Interviewer: What is the target, and which two sequences does the discussion start from?

Designer: The target is the core domain of a ClpS adaptor protein from Ktedonobacterales, an order of bacteria; the sequence shown may be only one domain of the full protein. ClpS proteins are known for handing certain substrates to the Clp protease. The binder is a nanobody, a single antibody domain that makes contact mostly through three loops, CDR1 to CDR3. Both chains are numbered sequentially from their first residue, not by an antibody scheme.

Target sequence: MSNCLPPSLSTQLETAQREALPQTHVEPLRPHAVILHRDEYHYDRLDYVAEALMTVVGVLSLERARGIAEAAFTIGQAVVIVCPMETAEHYQECLSTYGLTVTVEAK

Starting nanobody sequence: QVQLVESGGGSVQAGGSLRLSCAASGVTDSINIMGWFRQAPGKQREFVAAIHLGLDVLYYADSVKGRFTITRDNAKNTMYLQMDSLKPEDTAVYYCNAVYFEGSNGYYNYWGQGTQVTVSS

The two are predicted to dock like this:
Amino acid sequence: MSNCLPPSLSTQLETAQREALPQTHVEPLRPHAVILHRDEYHYDRLDYVAEALMTVVGVLSLERARGIAEAAFTIGQAVVIVCPMETAEHYQECLSTYGLTVTVEAK
Amino acid sequence: QVQLVESGGGSVQAGGSLRLSCAASGVTDSINIMGWFRQAPGKQREFVAAIHLGLDVLYYADSVKGRFTITRDNAKNTMYLQMDSLKPEDTAVYYCNAVYFEGSNGYYNYWGQGTQVTVSS
Repeated sequence: MSNCLPPSLSTQLETAQREALPQTHVEPLRPHAVILHRDEYHYDRLDYVAEALMTVVGVLSLERARGIAEAAFTIGQAVVIVCPMETAEHYQECLSTYGLTVTVEAK
Repeated sequence: QVQLVESGGGSVQAGGSLRLSCAASGVTDSINIMGWFRQAPGKQREFVAAIHLGLDVLYYADSVKGRFTITRDNAKNTMYLQMDSLKPEDTAVYYCNAVYFEGSNGYYNYWGQGTQVTVSS
């Protein structure tokens, strides 16, 4: 809970960190997929899910976030983003605080 | 209302190919996702492949990835499933599916009648 502060702080820090170090790469790391799973509670809440995705994963547009939510509902799961492990685990933790079912898988 | 009509099913030997078609008609402008599900006797219907029409993103079940290809012809409102390297476990009734999400209030699932695919050893 404390690591997933309201969007203004946590999301901005992660976005700034990724942008501030475009040329720096300490070691190649396995990419990890952040995967949203269907939640039987949420048809009335696809806008809620999309907003949570945008807030936590700040690079997502509304259109992309809504489409991810629609795909997860229809298919059972959808990839949100592929990123390094530590970032993926942070996203999963933050999205879980919004009540979403999210897993991380190595790619 | 959306109507979906499948075609292209049939019988083939293992290793063979089939191409399924799903023609959509009616109020198709609102459809968000079109795809294919299949159901073998005694089993639950399972996801095969889909396309998110707004994002133009493709999805495949792991069991068909690399063997099946979903495509779309927007001018004809028709979706295709090219099925290559078919295996006996692909034997099922294949259903075309279309989903329209209506804001925050609901969604509409449309299903075709199904087309049988049979793959012999």

Interviewer: Where does the nanobody sit, and how firm is that knowledge?

Designer: No one has measured binding here: the poses and the effects of every mutation come from a structure prediction model. In the modelled complex, the nanobody covers a mostly helical surface. One part is greasy, with L46, A71, F73 and I75 of the target. Around it lie charged residues: acidic D44, D47, E63 and E70, and basic R38, R45, R64 and R66.

On the binder's side, I33 in CDR1 packs against E70, A71 and T74. From CDR2, H52 hydrogen-bonds to E70 and rests on G67, L55 covers E63, R64 and G67, and Y59 lies on A71 and I75. F47 and A50 also touch I75. From CDR3, F101 reaches Y43, L46, E70 and F73, while Y107 touches F73. This starting design is the first template.

Interviewer: Begin in CDR3, with F to G at position 101. How does that mutant do?

Designer: Predicted binding is much weaker, so the template stays as it is. F101 packs on Y43, L46, E70 and F73 of the target; with G there, the model no longer settles on a placement it trusts. The likely reason is that glycine has no side chain to cover the greasy L46 and F73.

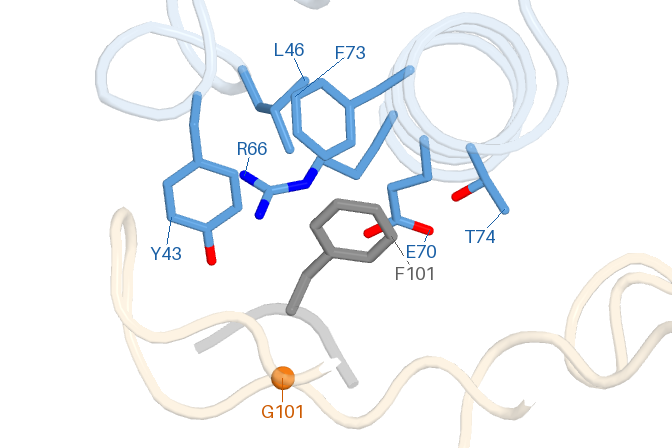
F to G at position 101, laid onto the template's pose, with the old side chain in gray, the new residue in orange and target residues Y43, L46, R66, E70, F73 and T74 in blue. Only one of the repeated predictions is pictured each time, with dashes for its possible hydrogen bonds; only those that persist from model to model count as bonds in the text.

Interviewer: In CDR1, what about N to E at position 32?

Designer: Much weaker predicted binding, and the template is unchanged. N32 only grazes the target's E70, yet the mutant has no dependable pose. Charge offers a plausible reason: glutamate puts a second negative group beside the negative E70, where asparagine is neutral.

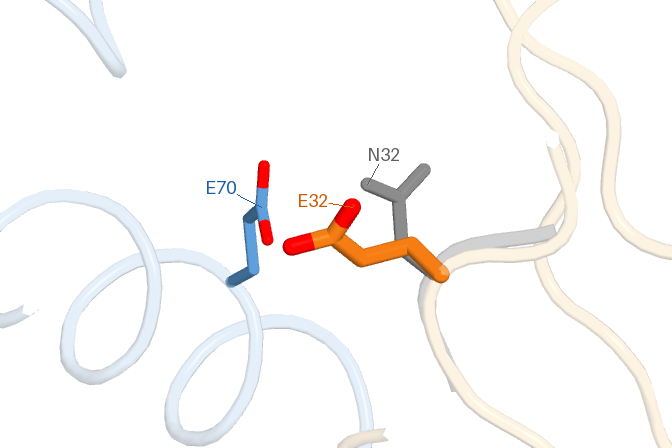
N to E at position 32, laid onto the template's pose near target residue E70.

Interviewer: Next is CDR2, with H to T at position 52.

Designer: The mutant is predicted to bind much more weakly, and H52 stays. In the template, H52 packs on G67 and hydrogen-bonds to E70. The model finds no reliable arrangement for T52. Threonine is smaller and lacks the ring, so it probably can't fill the same space while still reaching E70.

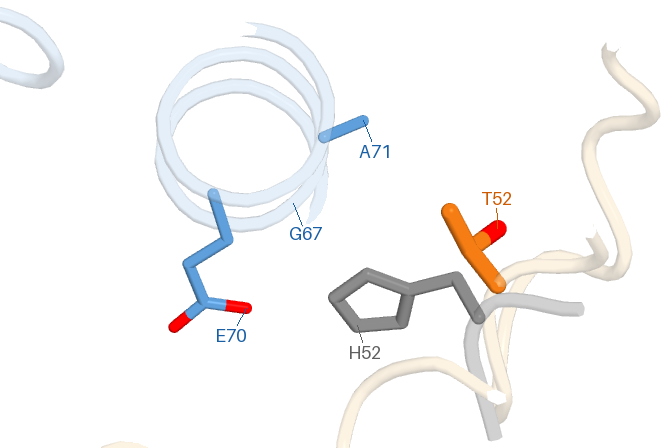
H to T at position 52, with target residues G67, E70 and A71.

Interviewer: Back at position 101, F to H keeps a ring. Does the mutant hold up?

Designer: No, predicted binding is much weaker, and F101 remains in the template. The phenylalanine's contacts with Y43, L46, E70 and F73 give way to a pose the model can't place with confidence. Histidine's ring is more polar than phenylalanine's, which probably suits L46 and F73 less well.

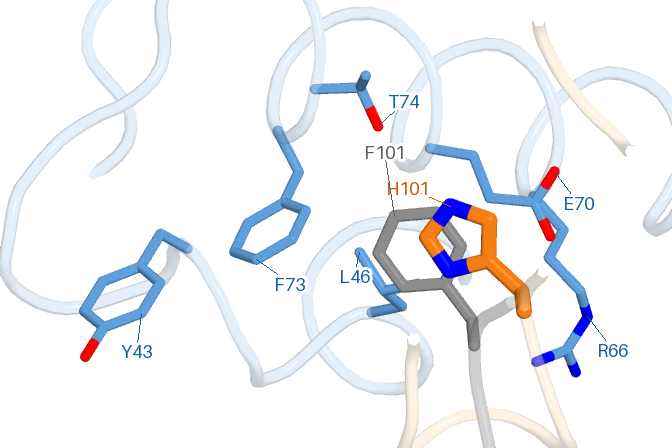
F to H at position 101, with target residues Y43, L46, R66, E70, F73 and T74.

Interviewer: And G to Y at position 54, in CDR2?

Designer: Predicted binding is weaker, though not drastically, and the template keeps G54. Glycine here comes only marginally near the target's E63, and so does the tyrosine. Elsewhere, the binder's N32 gains a hydrogen bond to E70. The contacts therefore don't explain the loss; all they show is that the added bulk finds no real partner.

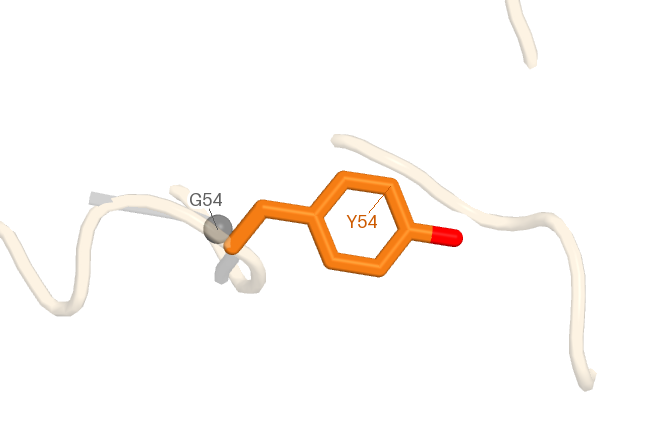
G to Y at position 54, where no target residue is close enough to be drawn.

Interviewer: F to L at position 101 keeps the greasy character but drops the ring. What happens?

Designer: Predicted binding is much weaker again, so F101 stays. The template's packing on Y43, L46, E70 and F73 is replaced by no trustworthy pose. Leucine is hydrophobic but smaller and not aromatic, which suggests that greasiness alone isn't enough at this position.

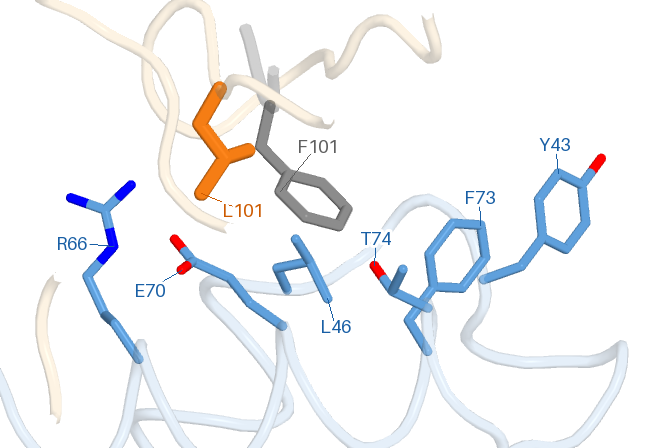
F to L at position 101, with target residues Y43, L46, R66, E70, F73 and T74.

Interviewer: At position 52, H to N leaves a polar side chain. Is that sufficient?

Designer: It isn't: the mutant's predicted binding is much weaker, and the template keeps H52. The contact with G67 and the hydrogen bond to E70 belong to a pose the model can't recover with N52. Asparagine can hydrogen-bond, but it is smaller than histidine, so size as well as polarity seems to count.

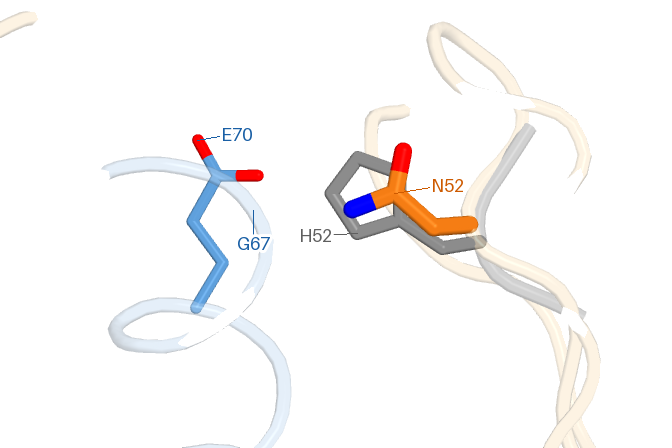
H to N at position 52, with target residues G67 and E70.

Interviewer: Now the far end of CDR3, with Y to L at position 107.

Designer: Predicted binding is much weaker, and Y107 remains. Yet the listed contact is the same before and after: both tyrosine and leucine pack on the target's F73. The contacts don't account for so large a drop.

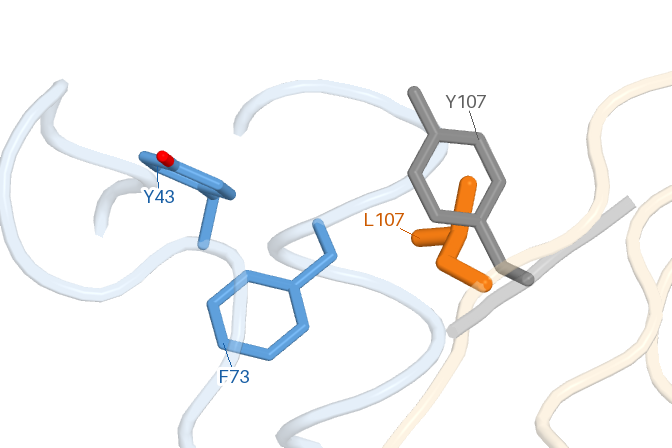
Y to L at position 107, with target residues Y43 and F73.

Interviewer: Same position, very different chemistry: Y to R at position 107.

Designer: This mutant has stronger predicted binding, so it becomes the new template, and R107 is carried forward. Y107 packed on F73. R107 instead packs on Y43 and hydrogen-bonds to that residue's backbone. The neighboring loop shifts its contacts too: S104 pairs backbone to backbone with L46, its side chain hydrogen-bonds to the backbone of D47, and N105 packs on D44. F101 gives up its contact with F73. A long, polar side chain probably suits this edge, but the contacts can't say how much of the gain comes from R107 itself and how much from the rearranged loop.

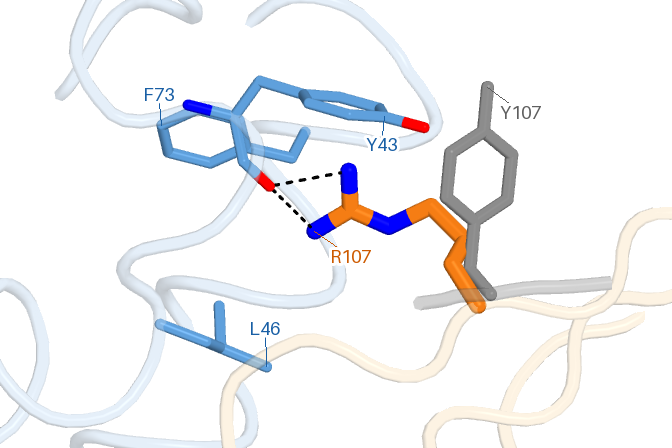
Y to R at position 107, with target residues Y43, L46 and F73.

Interviewer: With R107 in the template, what does S to I at position 104 do?

Designer: It makes predicted binding much weaker, and S104 stays. The serine's backbone pairs with L46, while its side chain hydrogen-bonds to the backbone of D47 and packs on that residue. I104 leaves the model without a convincing pose. Isoleucine is bulkier, and its side chain can't hydrogen-bond, so it can't replace the serine's link to D47.

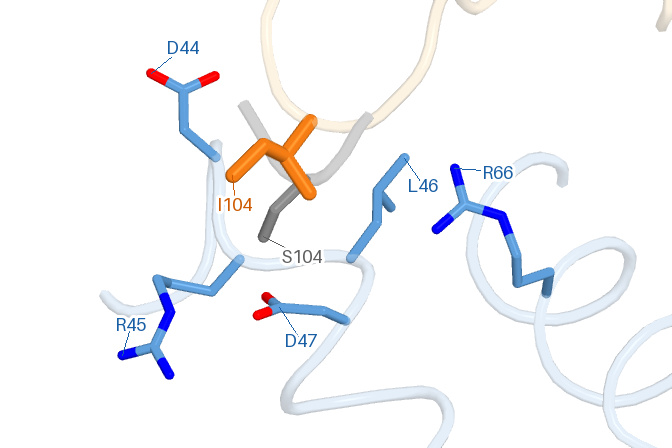
S to I at position 104, with target residues D44, R45, L46, D47 and R66.

Interviewer: Y to N at position 59, at the end of CDR2?

Designer: Much weaker predicted binding; the template still has Y59. That tyrosine lies over the target's A71 and I75, and with asparagine no confident placement emerges. Asparagine is smaller and more polar, so it probably covers those two greasy residues poorly.

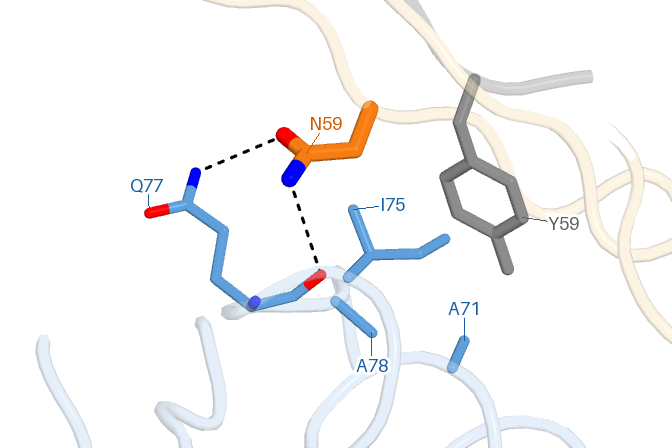
Y to N at position 59, with target residues A71, I75, Q77 and A78.

Interviewer: Position 107 comes up again, now as R to S.

Designer: Predicted binding is weaker, so R107 stays. The arginine's packing on Y43 and its hydrogen bond to the Y43 backbone disappear, and S107 merely brushes F73. S104 loses its hydrogen bonds to L46 and D47, and N105 loses D44, while F101 regains F73. Serine is polar but short, so it probably can't reach what arginine reaches. This is nearly the reverse of the shift that came with R107, which supports a link between that residue and the loop's position.

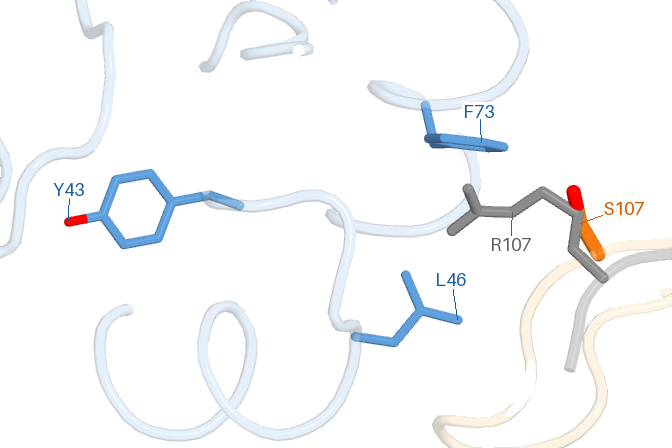
R to S at position 107, with target residues Y43, L46 and F73.

Interviewer: V to I at position 99 adds very little. Does CDR3 tolerate it?

Designer: Not according to the model: predicted binding is much weaker, and V99 remains. Valine has only a marginal contact with T74, yet the pose is no longer reliable with isoleucine. The lost contact is too small to explain that; tight space around the side chain is one possible reason.

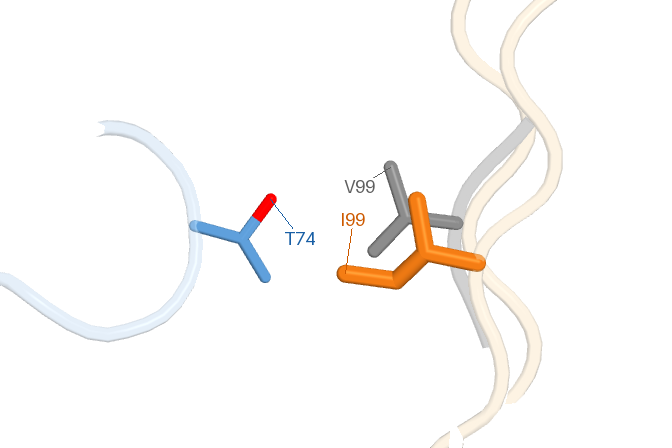
V to I at position 99, with target residue T74.

Interviewer: And Y to F at position 59, which removes only the hydroxyl group?

Designer: Even so, predicted binding is much weaker, and Y59 stays in the template. Its packing on A71 and I75 isn't recovered in any pose the model trusts. Phenylalanine keeps the aromatic ring, so the ring alone doesn't seem to be enough. The hydroxyl appears to matter, but the template shows no hydrogen bond from it to the target, so its role is unexplained.

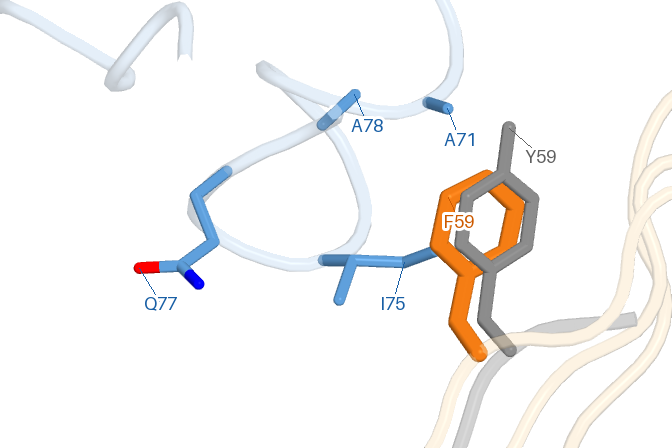
Y to F at position 59, with target residues A71, I75, Q77 and A78.

Interviewer: What about G to S at position 103?

Designer: Predicted binding is weaker, and G103 is kept. The glycine's backbone hydrogen-bonds to R66 of the target. In the mutant that bond is gone, S103 sits only loosely near D47, and the neighboring S104 loses its contacts with L46 and D47. Glycine is the smallest and most flexible residue, so even a small side chain may disturb this stretch of loop.

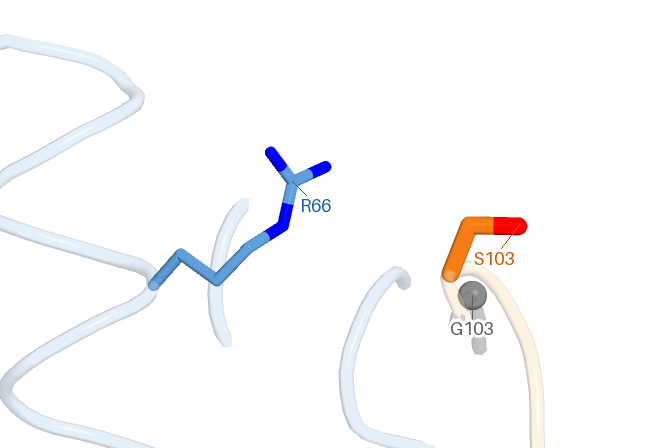
G to S at position 103, with target residue R66.

Interviewer: F to Y at position 101 keeps the ring and adds a hydroxyl.

Designer: The mutant's predicted binding is weaker, so F101 holds its place. Y101 still packs on L46 and E70, and it gains hydrogen bonds to T74 and to the backbone of E70. Against that, L55 loses E63, N105 loses D44, and R107 loses its hydrogen bond to the Y43 backbone. The new bonds apparently don't make up for what is lost elsewhere.

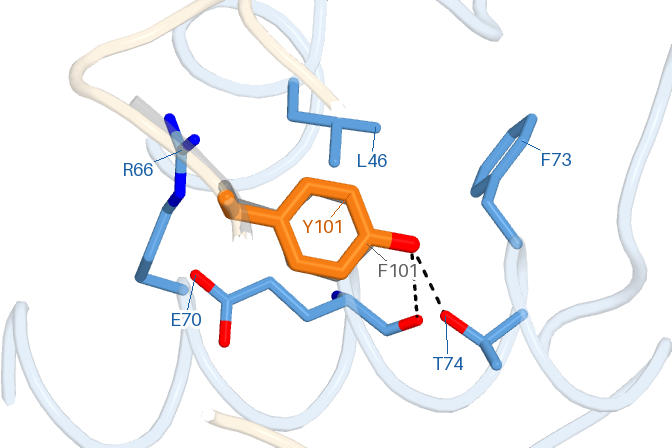
F to Y at position 101, with target residues L46, R66, E70, F73 and T74.

Interviewer: S to G at position 104 removes the side chain instead of enlarging it. The effect?

Designer: Weaker predicted binding, and S104 remains. The serine's hydrogen bonds to L46 and D47 vanish, leaving G104 in only light contact with D44, R45, L46 and D47. G103 also loses its bond to R66, and R107 its bond to Y43. Without a side chain, glycine can't replace the serine's bond to the D47 backbone.

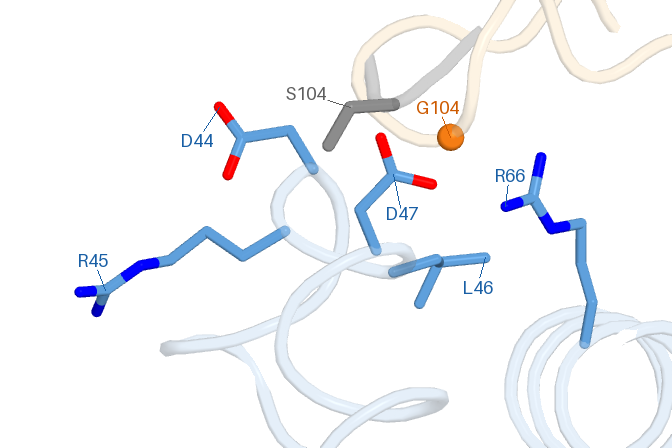
S to G at position 104, with target residues D44, R45, L46, D47 and R66.

Interviewer: V to T at position 99 keeps nearly the same size.

Designer: Predicted binding is much weaker all the same, and the template keeps V99. The slight contact with T74 survives, but S104 loses its backbone pairing with L46. Threonine is more polar than valine, which may suit the surroundings less well, though the contacts offer only a partial explanation.

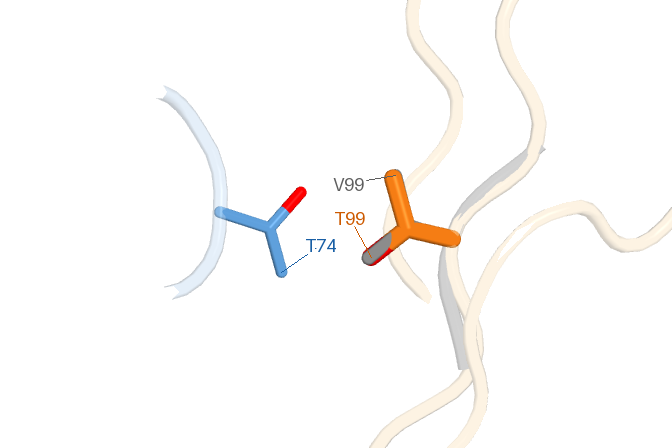
V to T at position 99, with target residue T74.

Interviewer: And N to T at position 105?

Designer: Predicted binding is stronger, so T105 joins R107 in the template. Both asparagine and threonine pack on the target's D44, and no other contact changes. The contacts therefore don't explain the gain.

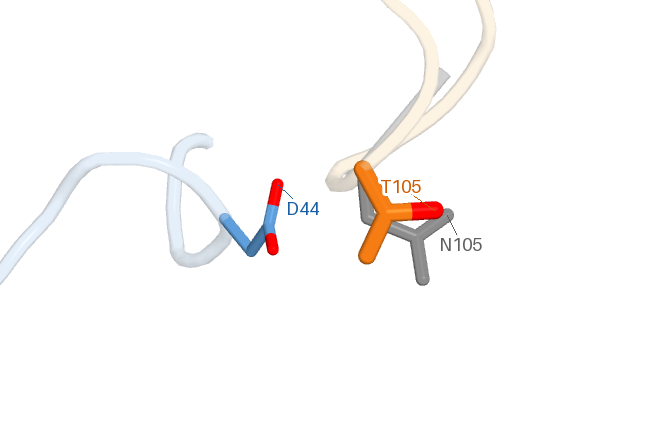
N to T at position 105, with target residue D44.

Interviewer: Which design is best overall, and what does its interface look like?

Designer: It is the last template, which carries Y to R at position 107 and N to T at position 105. Its predicted binding is much stronger than the starting design's, and the model is moderately confident in the interface.

Final nanobody sequence: QVQLVESGGGSVQAGGSLRLSCAASGVTDSINIMGWFRQAPGKQREFVAAIHLGLDVLYYADSVKGRFTITRDNAKNTMYLQMDSLKPEDTAVYYCNAVYFEGSTGRYNYWGQGTQVTVSS

The CDR1 and CDR2 contacts largely persist, and F101 packs on L46 and E70. G103, S104 and T105 line up along R66, L46, D47 and D44. R107 is now modelled on F73, hydrogen-bonded to its backbone, and not on Y43. It also sits near R38, which is positively charged too, so its exact position deserves caution.

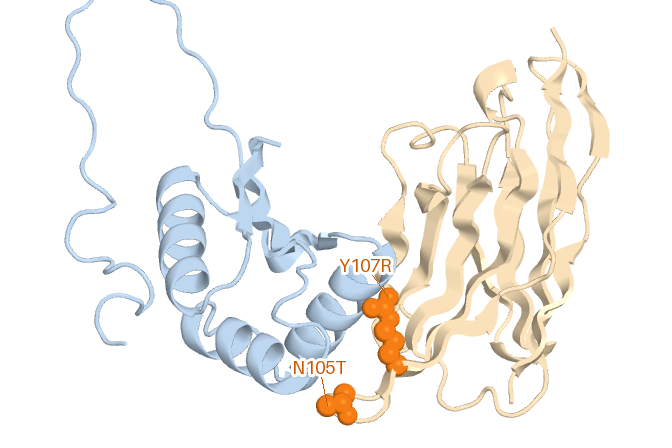
The whole final complex, with the target in pale blue, the nanobody in pale orange, and the side chains at positions 105 and 107 as orange spheres.

Interviewer: What, then, does this target want from a binder?

Designer: The predictions favor a large, greasy aromatic at position 101, against L46 and E70. Phenylalanine is preferred there: tyrosine is weaker, while glycine, histidine and leucine are much weaker. They also favor histidine at 52, beside G67 and E70, and tyrosine at 59, over A71 and I75; none of the replacements seen at those two positions keeps its predicted strength.

Along the CDR3 edge, small residues do best: glycine at 103, near R66, and serine at 104, where its side chain can hydrogen-bond to the D47 backbone. Position 107 favors a long, polar arginine over tyrosine, leucine or serine, though its partner on the target shifts between models. Threonine is preferred to asparagine at 105, for reasons the contacts don't reveal.

As for what to avoid, the predictions speak against negative charge at position 32, next to E70, and against bulk at 54, where tyrosine gains no contact of its own. V99 is a reminder that a residue can matter while hardly touching the target: both isoleucine and threonine there make predicted binding much weaker.